Designing a minibinder against trehalose 6-phosphate phosphatase

The surface that the binder covered on trehalose 6-phosphate phosphatase, from Aegilops tauschii subsp. strangulata, consisted of an exposed strand flanked by largely hydrophobic helices. The 82-residue minibinder paired its fourth strand with that target strand and laid its first helix alongside.

Target sequence, possibly a single domain of the enzyme: MRDAVRGVAQHFPTAIVSGRCRDKVFNFVKLEELYYAGSHGMDIKGPTKVSNHKVLCQPATEFLPVIQEVYETLTAKMESIPGAMVENNKFCLSVHFRCVEEAEWDALGREVKAVLEDYPKLCLTKGRKVLEIRPFIKWNKGNALKFLLKSLEYTLYKYKVHRNSTRPR

Starting binder: RRRRRELEAQEYVPNDKIKVFLYRVKYDDDDDDDEDETVVMVVFVFDEEVSEDEKDDVLLEQFLRLLERLKGVPVIVIIIFQ

The two are predicted to dock like this:
């Protein structure tokens, strides 16, 4: 995967979007020339190779203490459910239940909802064999994509200028 | 700054777990650019269950197609892992 992404990135401005935290995505891809949007678009950072242009967008920063608190609570409660795993993705949490016995799925869901009753500013959504816990904020995937499009357009403009450097300005 | 006024989308679905979208983005600002009125945004959407080898095969194939079809056209790429 990394070699194919590198090939694309060498010719086109490129961004990666994931539900996982930005650091996990970067450690997997290891390309410094990309934009990375982790935590379902709530943690966006531009290329690290551009020293004079630093882009960072983290609209859920105020939720970091709450996310950590819920992570610790859920991790403790999920210890009693074989196969359950809580993943901390910095600005969001995922409760993975694919390896949990199917008869326990409803009970797992009820336990997670019970924990979240004390946290009305977090919302719960269901994915494919995962429960996603996110801050209830006015920043969605569309906002993240618009931000990335705008950022990549600036990168494309700079690339066009460098490519034309042999012409009089 | 420039305003985006139009998106045209084409969808290519190699299988039920992978989607590739091509969006043509036109800009309304004619006065200061000689050749930069259309940008193509290519969006790859990979389901979490797609294997790493399958991801590489799709990216390489679409990269080669991009080089042939879009030579000289401004392109940006977004890769989404679901």
């Amino acid at each position: 995967m990394r070699d194919a992404v590198r090939g694309v990135a060498q010719h086109f401005p490129t961004a990666i979007v994931s539900g996982r935290c930005r650091d996990k995505v970067f450690n997997f891809v290891k390309l410094e020339e990309l934009y990375y949007a982790g935590s379902h678009g709530m943690d966006i950072k531009g290329p690290t190779k551009v020293s004079n242009h630093k882009v960072l967008c983290q609209p859920a920063t105020e939720f970091l203490p709450v996310i950590q608190e819920v992570y610790e609570t859920l991790t403790a409660k999920m210890e009693s459910i074989p196969g359950a795993m809580v993943e901390n993705n910095k600005f969001c949490l995922s409760v993975h239940f694919r390896c949990v016995e199917e008869a326990e799925w409803d009970a797992l869901g009820r336990e997670v909802k019970a924990v979240l009753e004390d946290y009305p500013k977090l919302c719960l959504t269901k994915g494919r064999k995962v429960l996603e816990i996110r801050p209830f904020i006015k920043w969605n995937k569309g906002n993240a994509l618009k931000f990335l499009l705008k950022s990549l357009e600036y990168t494309l403009y700079k690339y066009k200028v460098h490519r034309n450097s042999t012409r009089p300005r | 700054r420039r305003r985006r006024r139009e998106l045209e989308a084409q969808e290519y679905v190699p299988n039920d777990k992978i989607k590739v979208f091509l969006y043509r983005v036109k800009y309304d600002d004619d006065d200061d650019d000689d050749e930069d009125e259309t940008v193509v945004m290519v969006v790859f959407v990979f389901d979490e269950e797609v294997s790493e080898d399958e991801k590489d095969d799709v990216l390489l194939e679409q990269f080669l197609r991009l080089l042939e079809r879009l030579k000289g056209v401004p392109v940006i790429v977004i890769i989404i892992f679901q």

All structures and outcomes here were computed, not measured. Each candidate made one or two replacements in the best design so far and was compared with it.

The first candidate carried F63→L in the binder's helix, where phenylalanine lay against target G7, V8, H11 and F12. With this replacement, the predicted verdict for binding was improvement, and it was kept. Leucine reached the same residues, suggesting that a smaller hydrophobic side chain fitted this patch more comfortably.

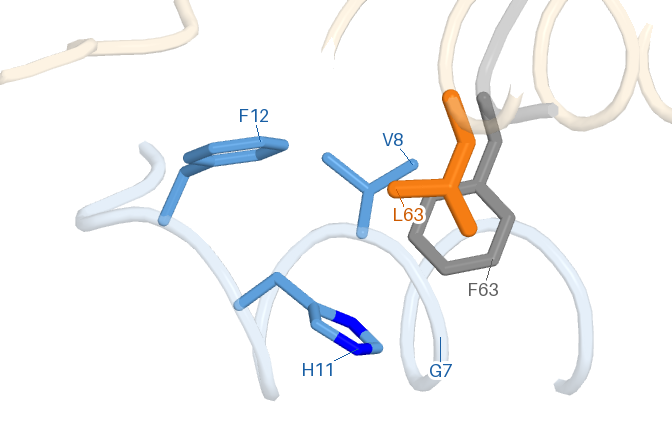
F63→L beside target G7, V8, H11 and F12, with the old side chain gray, the new one orange and target residues blue. In every panel, a dashed line is a polar contact in that particular model; a bond that most other predictions lack is treated as absent in the text.

One helical turn along, L67→F replaced a leucine that touched target H11 and F12. In terms of predicted binding, this was a step backward. The phenylalanine found no lasting contact, perhaps because its ring fitted poorly there.

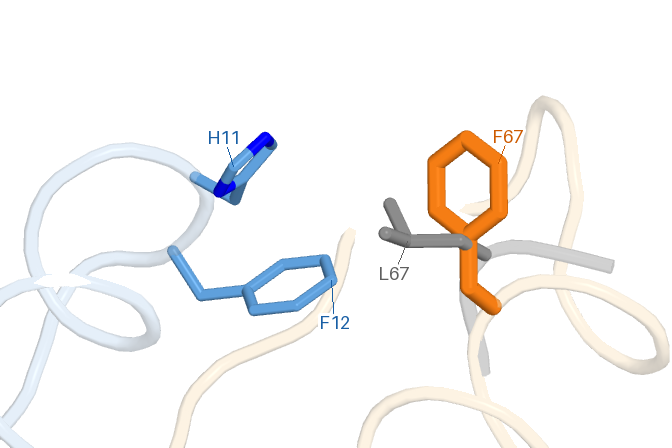
L67→F near target H11 and F12.

L67→D exchanged the same leucine for an acid. Bearing it, the binder was predicted to bind with about unchanged strength, and leucine stayed. Aspartate also made no steady contact, so lost contact alone could not explain the phenylalanine result.

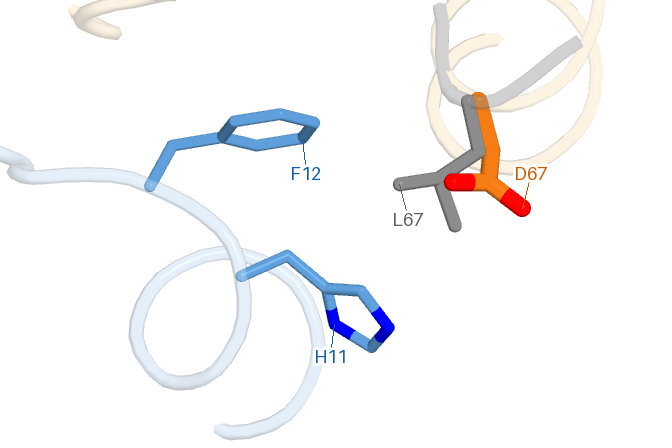
L67→D near target H11 and F12.

The next candidate combined E49→Q, at a loop glutamate salt-bridged to target R128, with L59→F, at a helix leucine resting on target A4. Introduced together, they compromised predicted affinity. Glutamine offered R128 a hydrogen bond instead of a salt bridge, while phenylalanine added target V5 and V8 as binder L63, L66 and L67 each lost contact. Either replacement could have been responsible.

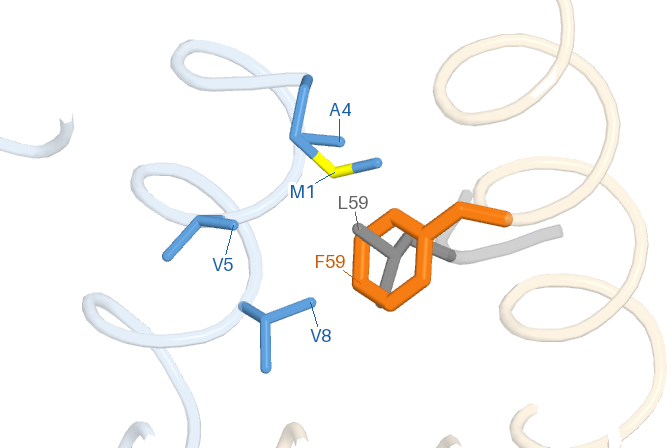
L59→F with target M1, A4, V5 and V8.

L63→N put an amide where leucine met target G7, V8, H11 and F12. The computed verdict for binding was impairment. Asparagine held none of these contacts, the binder shifted, and neighboring helix contacts were lost. Position 63 probably anchored the helix through hydrophobic packing.

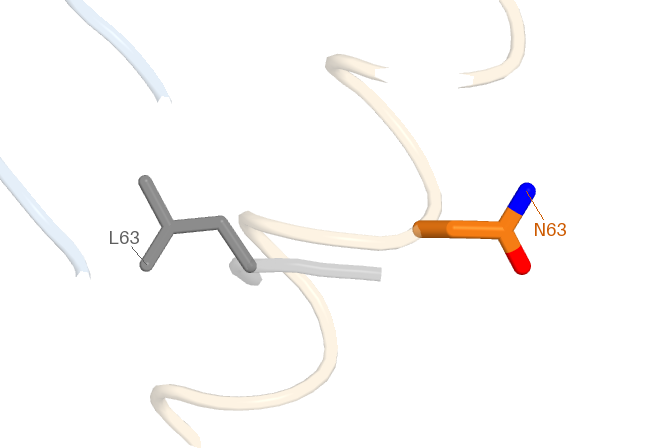
L63→N, with the old binder laid onto the new pose.

E52→L changed a helix glutamate lying against target F28, while L63→I altered the leucine on the target patch around V8 and F12. For modelled binding, the pair was a step backward. Binder L52 engaged target M1, R2, F28 and V29, but I63 only grazed target V8, and nearby helix contacts loosened. Isoleucine's branching near the backbone may have suited the site poorly, though its effect was not isolated.

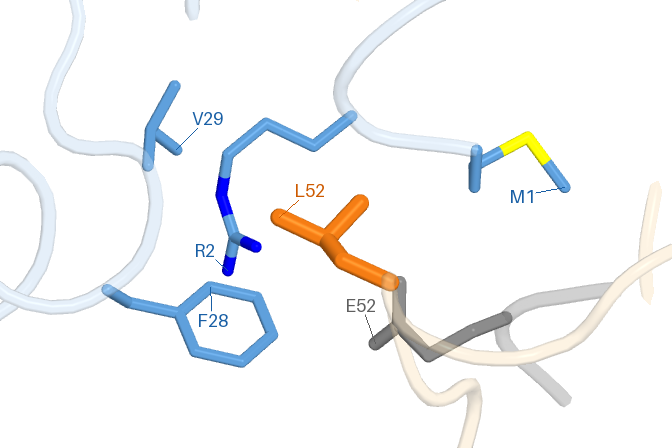
E52→L with target M1, R2, F28 and V29.

L67→V shortened the side chain touching target H11 and F12. Bearing valine, the binder was expected to bind less strongly. Both contacts survived, so they did not explain the loss; valine's low preference for helices may have contributed.

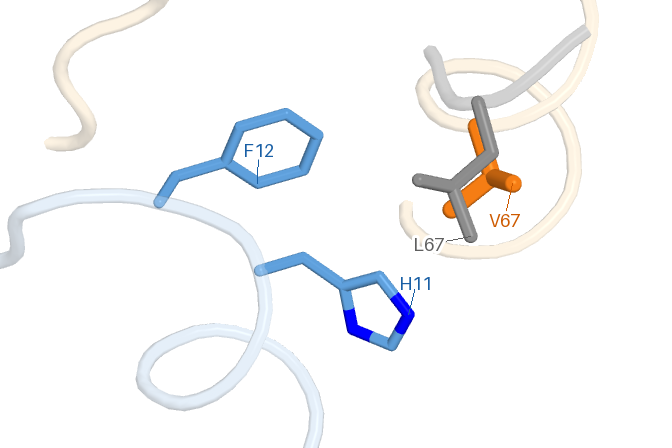
L67→V beside target H11 and F12.

E49→Y replaced the loop glutamate paired with target R128. Introduced alone, it lowered predicted affinity. Tyrosine still lay against the arginine but formed no salt bridge, which suggested that negative charge mattered here, consistent with the earlier glutamine candidate.

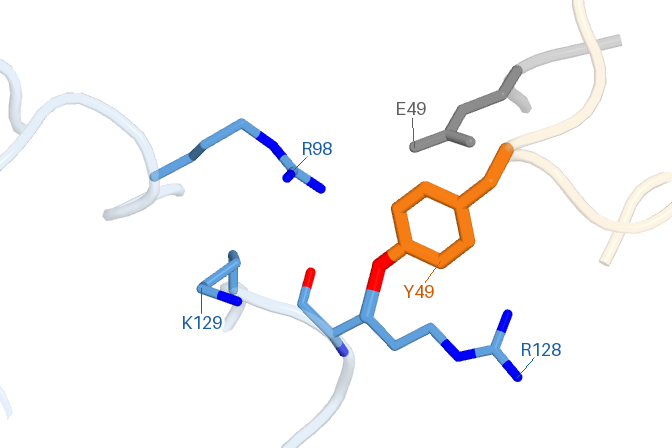
E49→Y near target R98, R128 and K129.

Another candidate joined L67→Q, at the leucine touching target H11 and F12, with I76→V, at a fourth-strand residue touching target L152 and L156. With both introduced, the predicted verdict was improvement, and both were carried forward. Glutamine hydrogen-bonded to H11, while valine kept both leucine contacts and added target P13. A polar partner for the histidine or a closer strand fit could have helped.

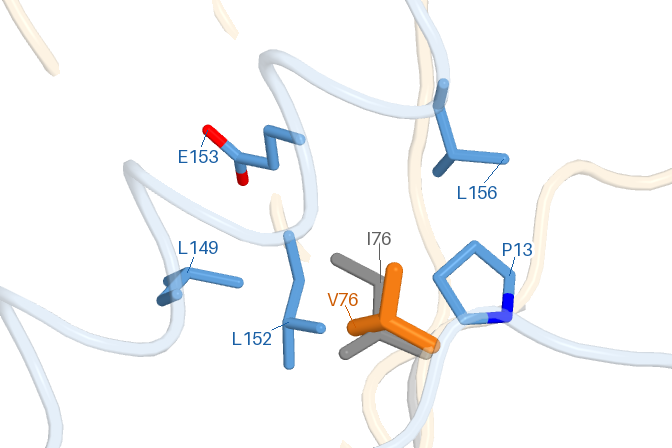
I76→V with target P13, L149, L152, E153 and L156.

D56→A removed a helix aspartate that touched target M1 and A4 and hydrogen-bonded to the M1 backbone; I80→D changed a fourth-strand residue resting on target V17. In terms of predicted binding, the pair improved on the best design so far and was kept. Alanine made only glancing contact, while D80 retained V17 and formed a salt bridge with target K141. That charge pair was a plausible source of the gain, although neither replacement was tested alone.

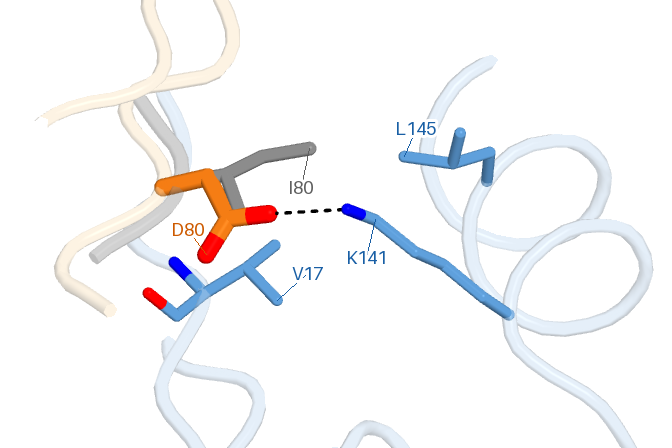
I80→D with target V17, K141 and L145.

E52→I, at the glutamate touching target M1 and F28, came with I79→T. Binder I79 lay against target V5, T14 and I16 and made backbone hydrogen bonds to target A15 and V17. Bearing both replacements, the binder was predicted to bind far less strongly. It could not be placed reliably, leaving no new contacts to interpret. A smaller, polar threonine may have undermined the strand's packing, but E52→I could also have contributed.

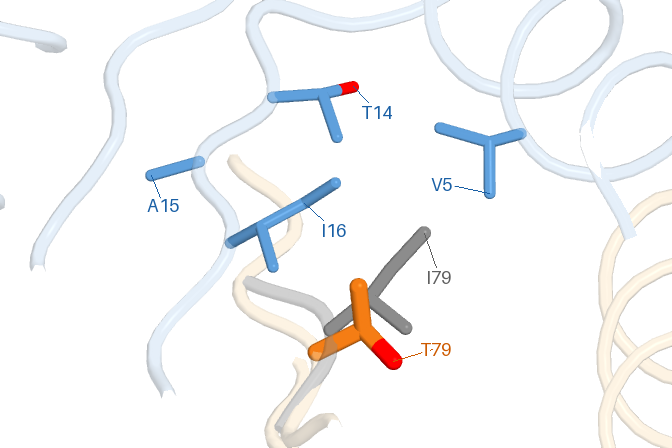
I79→T with target V5, T14, A15 and I16.

K26→V changed a second-strand lysine without lasting target contact, and Q67→R changed the glutamine bonded to target H11. Introduced together, they roughly conserved predicted affinity and were not adopted. Valine remained out of contact, while arginine preserved the hydrogen bond and touched target F12, suggesting that another long polar residue could serve.

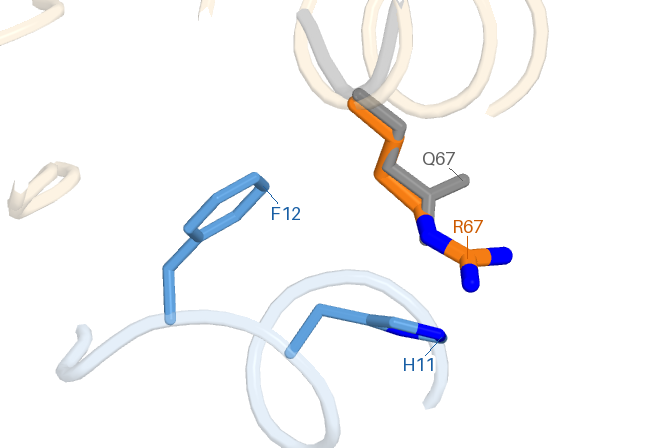
Q67→R beside target H11 and F12.

M41→E replaced a third-strand methionine resting on target L149. The computed verdict for binding was severe impairment. Glutamate still touched L149, so the likely cost was chemical: a charge had to give up water to sit against a hydrophobic surface.

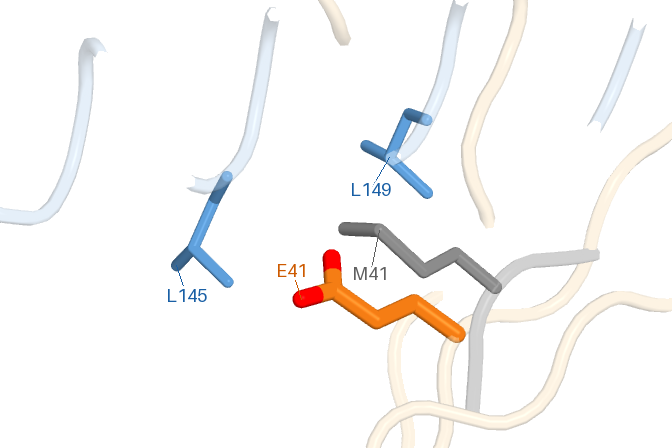
M41→E near target L145 and L149.

E49→D and D80→E changed the lengths of the acids paired with target R128 and K141, respectively. For predicted binding, this was neither a clear gain nor a loss, and neither was kept. Both salt bridges persisted, suggesting that charge mattered more than reach.

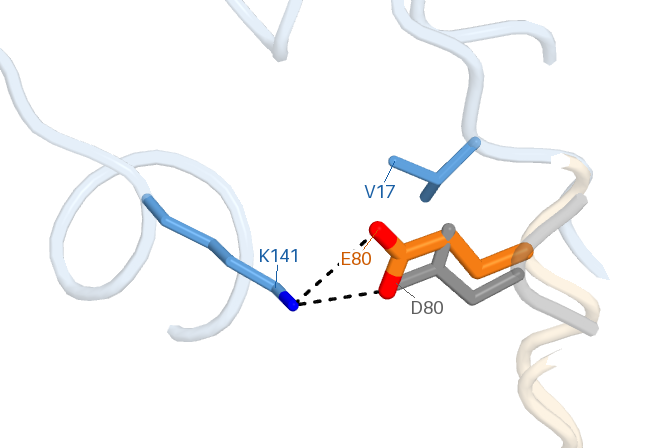
D80→E with target V17 and K141.

E48→D shortened a loop residue that brushed target R98 and R128, and L66→I reshaped a helix residue touching target F12. Bearing both, the binder was expected to bind about as strongly, and the pair was set aside. Aspartate made no steady contact and isoleucine retained F12, so apparently little of importance changed.

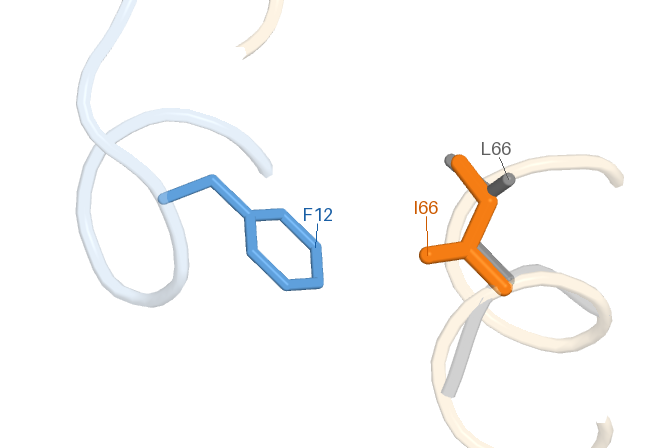
L66→I beside target F12.

Y27→R replaced a second-strand tyrosine that lay against and hydrogen-bonded to target E153, while A56→L enlarged the alanine grazing target M1 and A4. Introduced together, they greatly compromised predicted affinity. Arginine scarcely reached E153 despite its opposite charge. Leucine met A4, but binder L59, L63 and L66 each lost contact. Losing the tyrosine, crowding the helix, or both could have accounted for this.

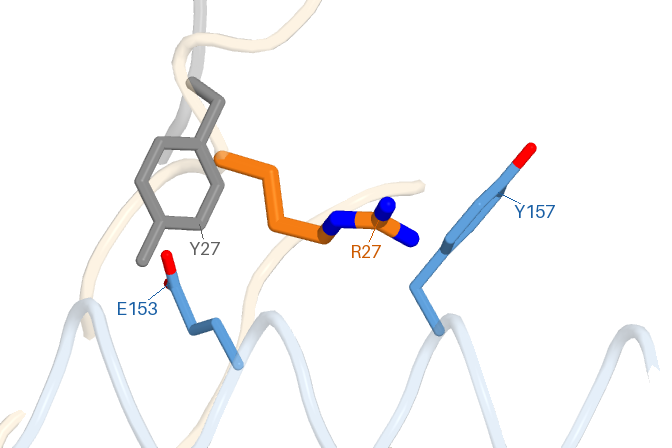
Y27→R near target E153 and Y157, with the old binder laid onto the new pose.

I78→R changed a fourth-strand isoleucine nestled among target V17, L145 and L148. With arginine introduced, the predicted verdict was severe impairment. Of those contacts only V17 remained, and the salt bridges from binder E49 and D80 disappeared. A long, charged side chain in this hydrophobic site probably disturbed the wider interface.

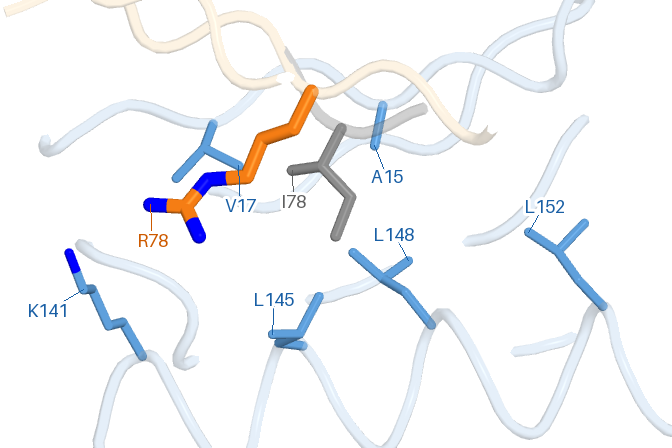
I78→R with target A15, V17, K141, L145, L148 and L152.

The best design overall carried D56→A, F63→L, L67→Q, I76→V and I80→D. It was predicted to bind far better than the starting design, with a confidently modelled interface.

Final binder: RRRRRELEAQEYVPNDKIKVFLYRVKYDDDDDDDEDETVVMVVFVFDEEVSEDEKADVLLEQLLRLQERLKGVPVVVIIDFQ

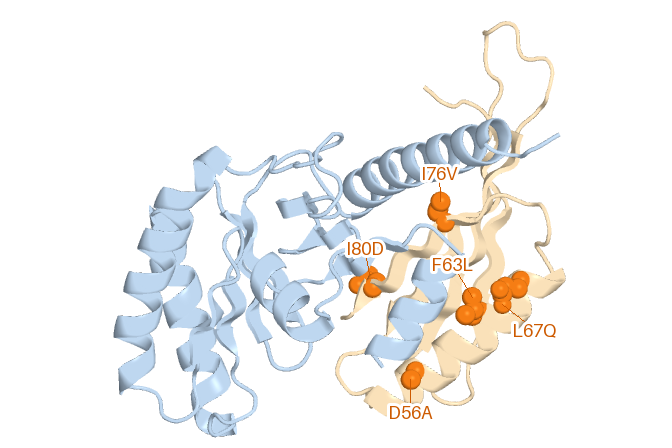
The final complex, with the target pale blue, the binder pale orange and side chains that differ from the start as orange spheres.

The predictions favored a binder whose V77, I79 and F81 paired through their backbones with the target strand, surrounded by hydrophobic packing. Binder I78 and M41 covered the target helix bearing L145, L148 and L149, and leucine was the best residue tried at binder position 63, against target V8, H11 and F12. Around this core, the favored designs had acids at binder positions 49 and 80 for target R128 and K141, a long hydrogen-bonding residue at 67 for target H11, and tyrosine at 27 for target E153, although much of that evidence came from paired replacements. In the binder, the predictions disfavored charge at 41 or 78, asparagine at 63, phenylalanine or valine at 67, loss of the acid at 49 and, less certainly, a polar residue at 79.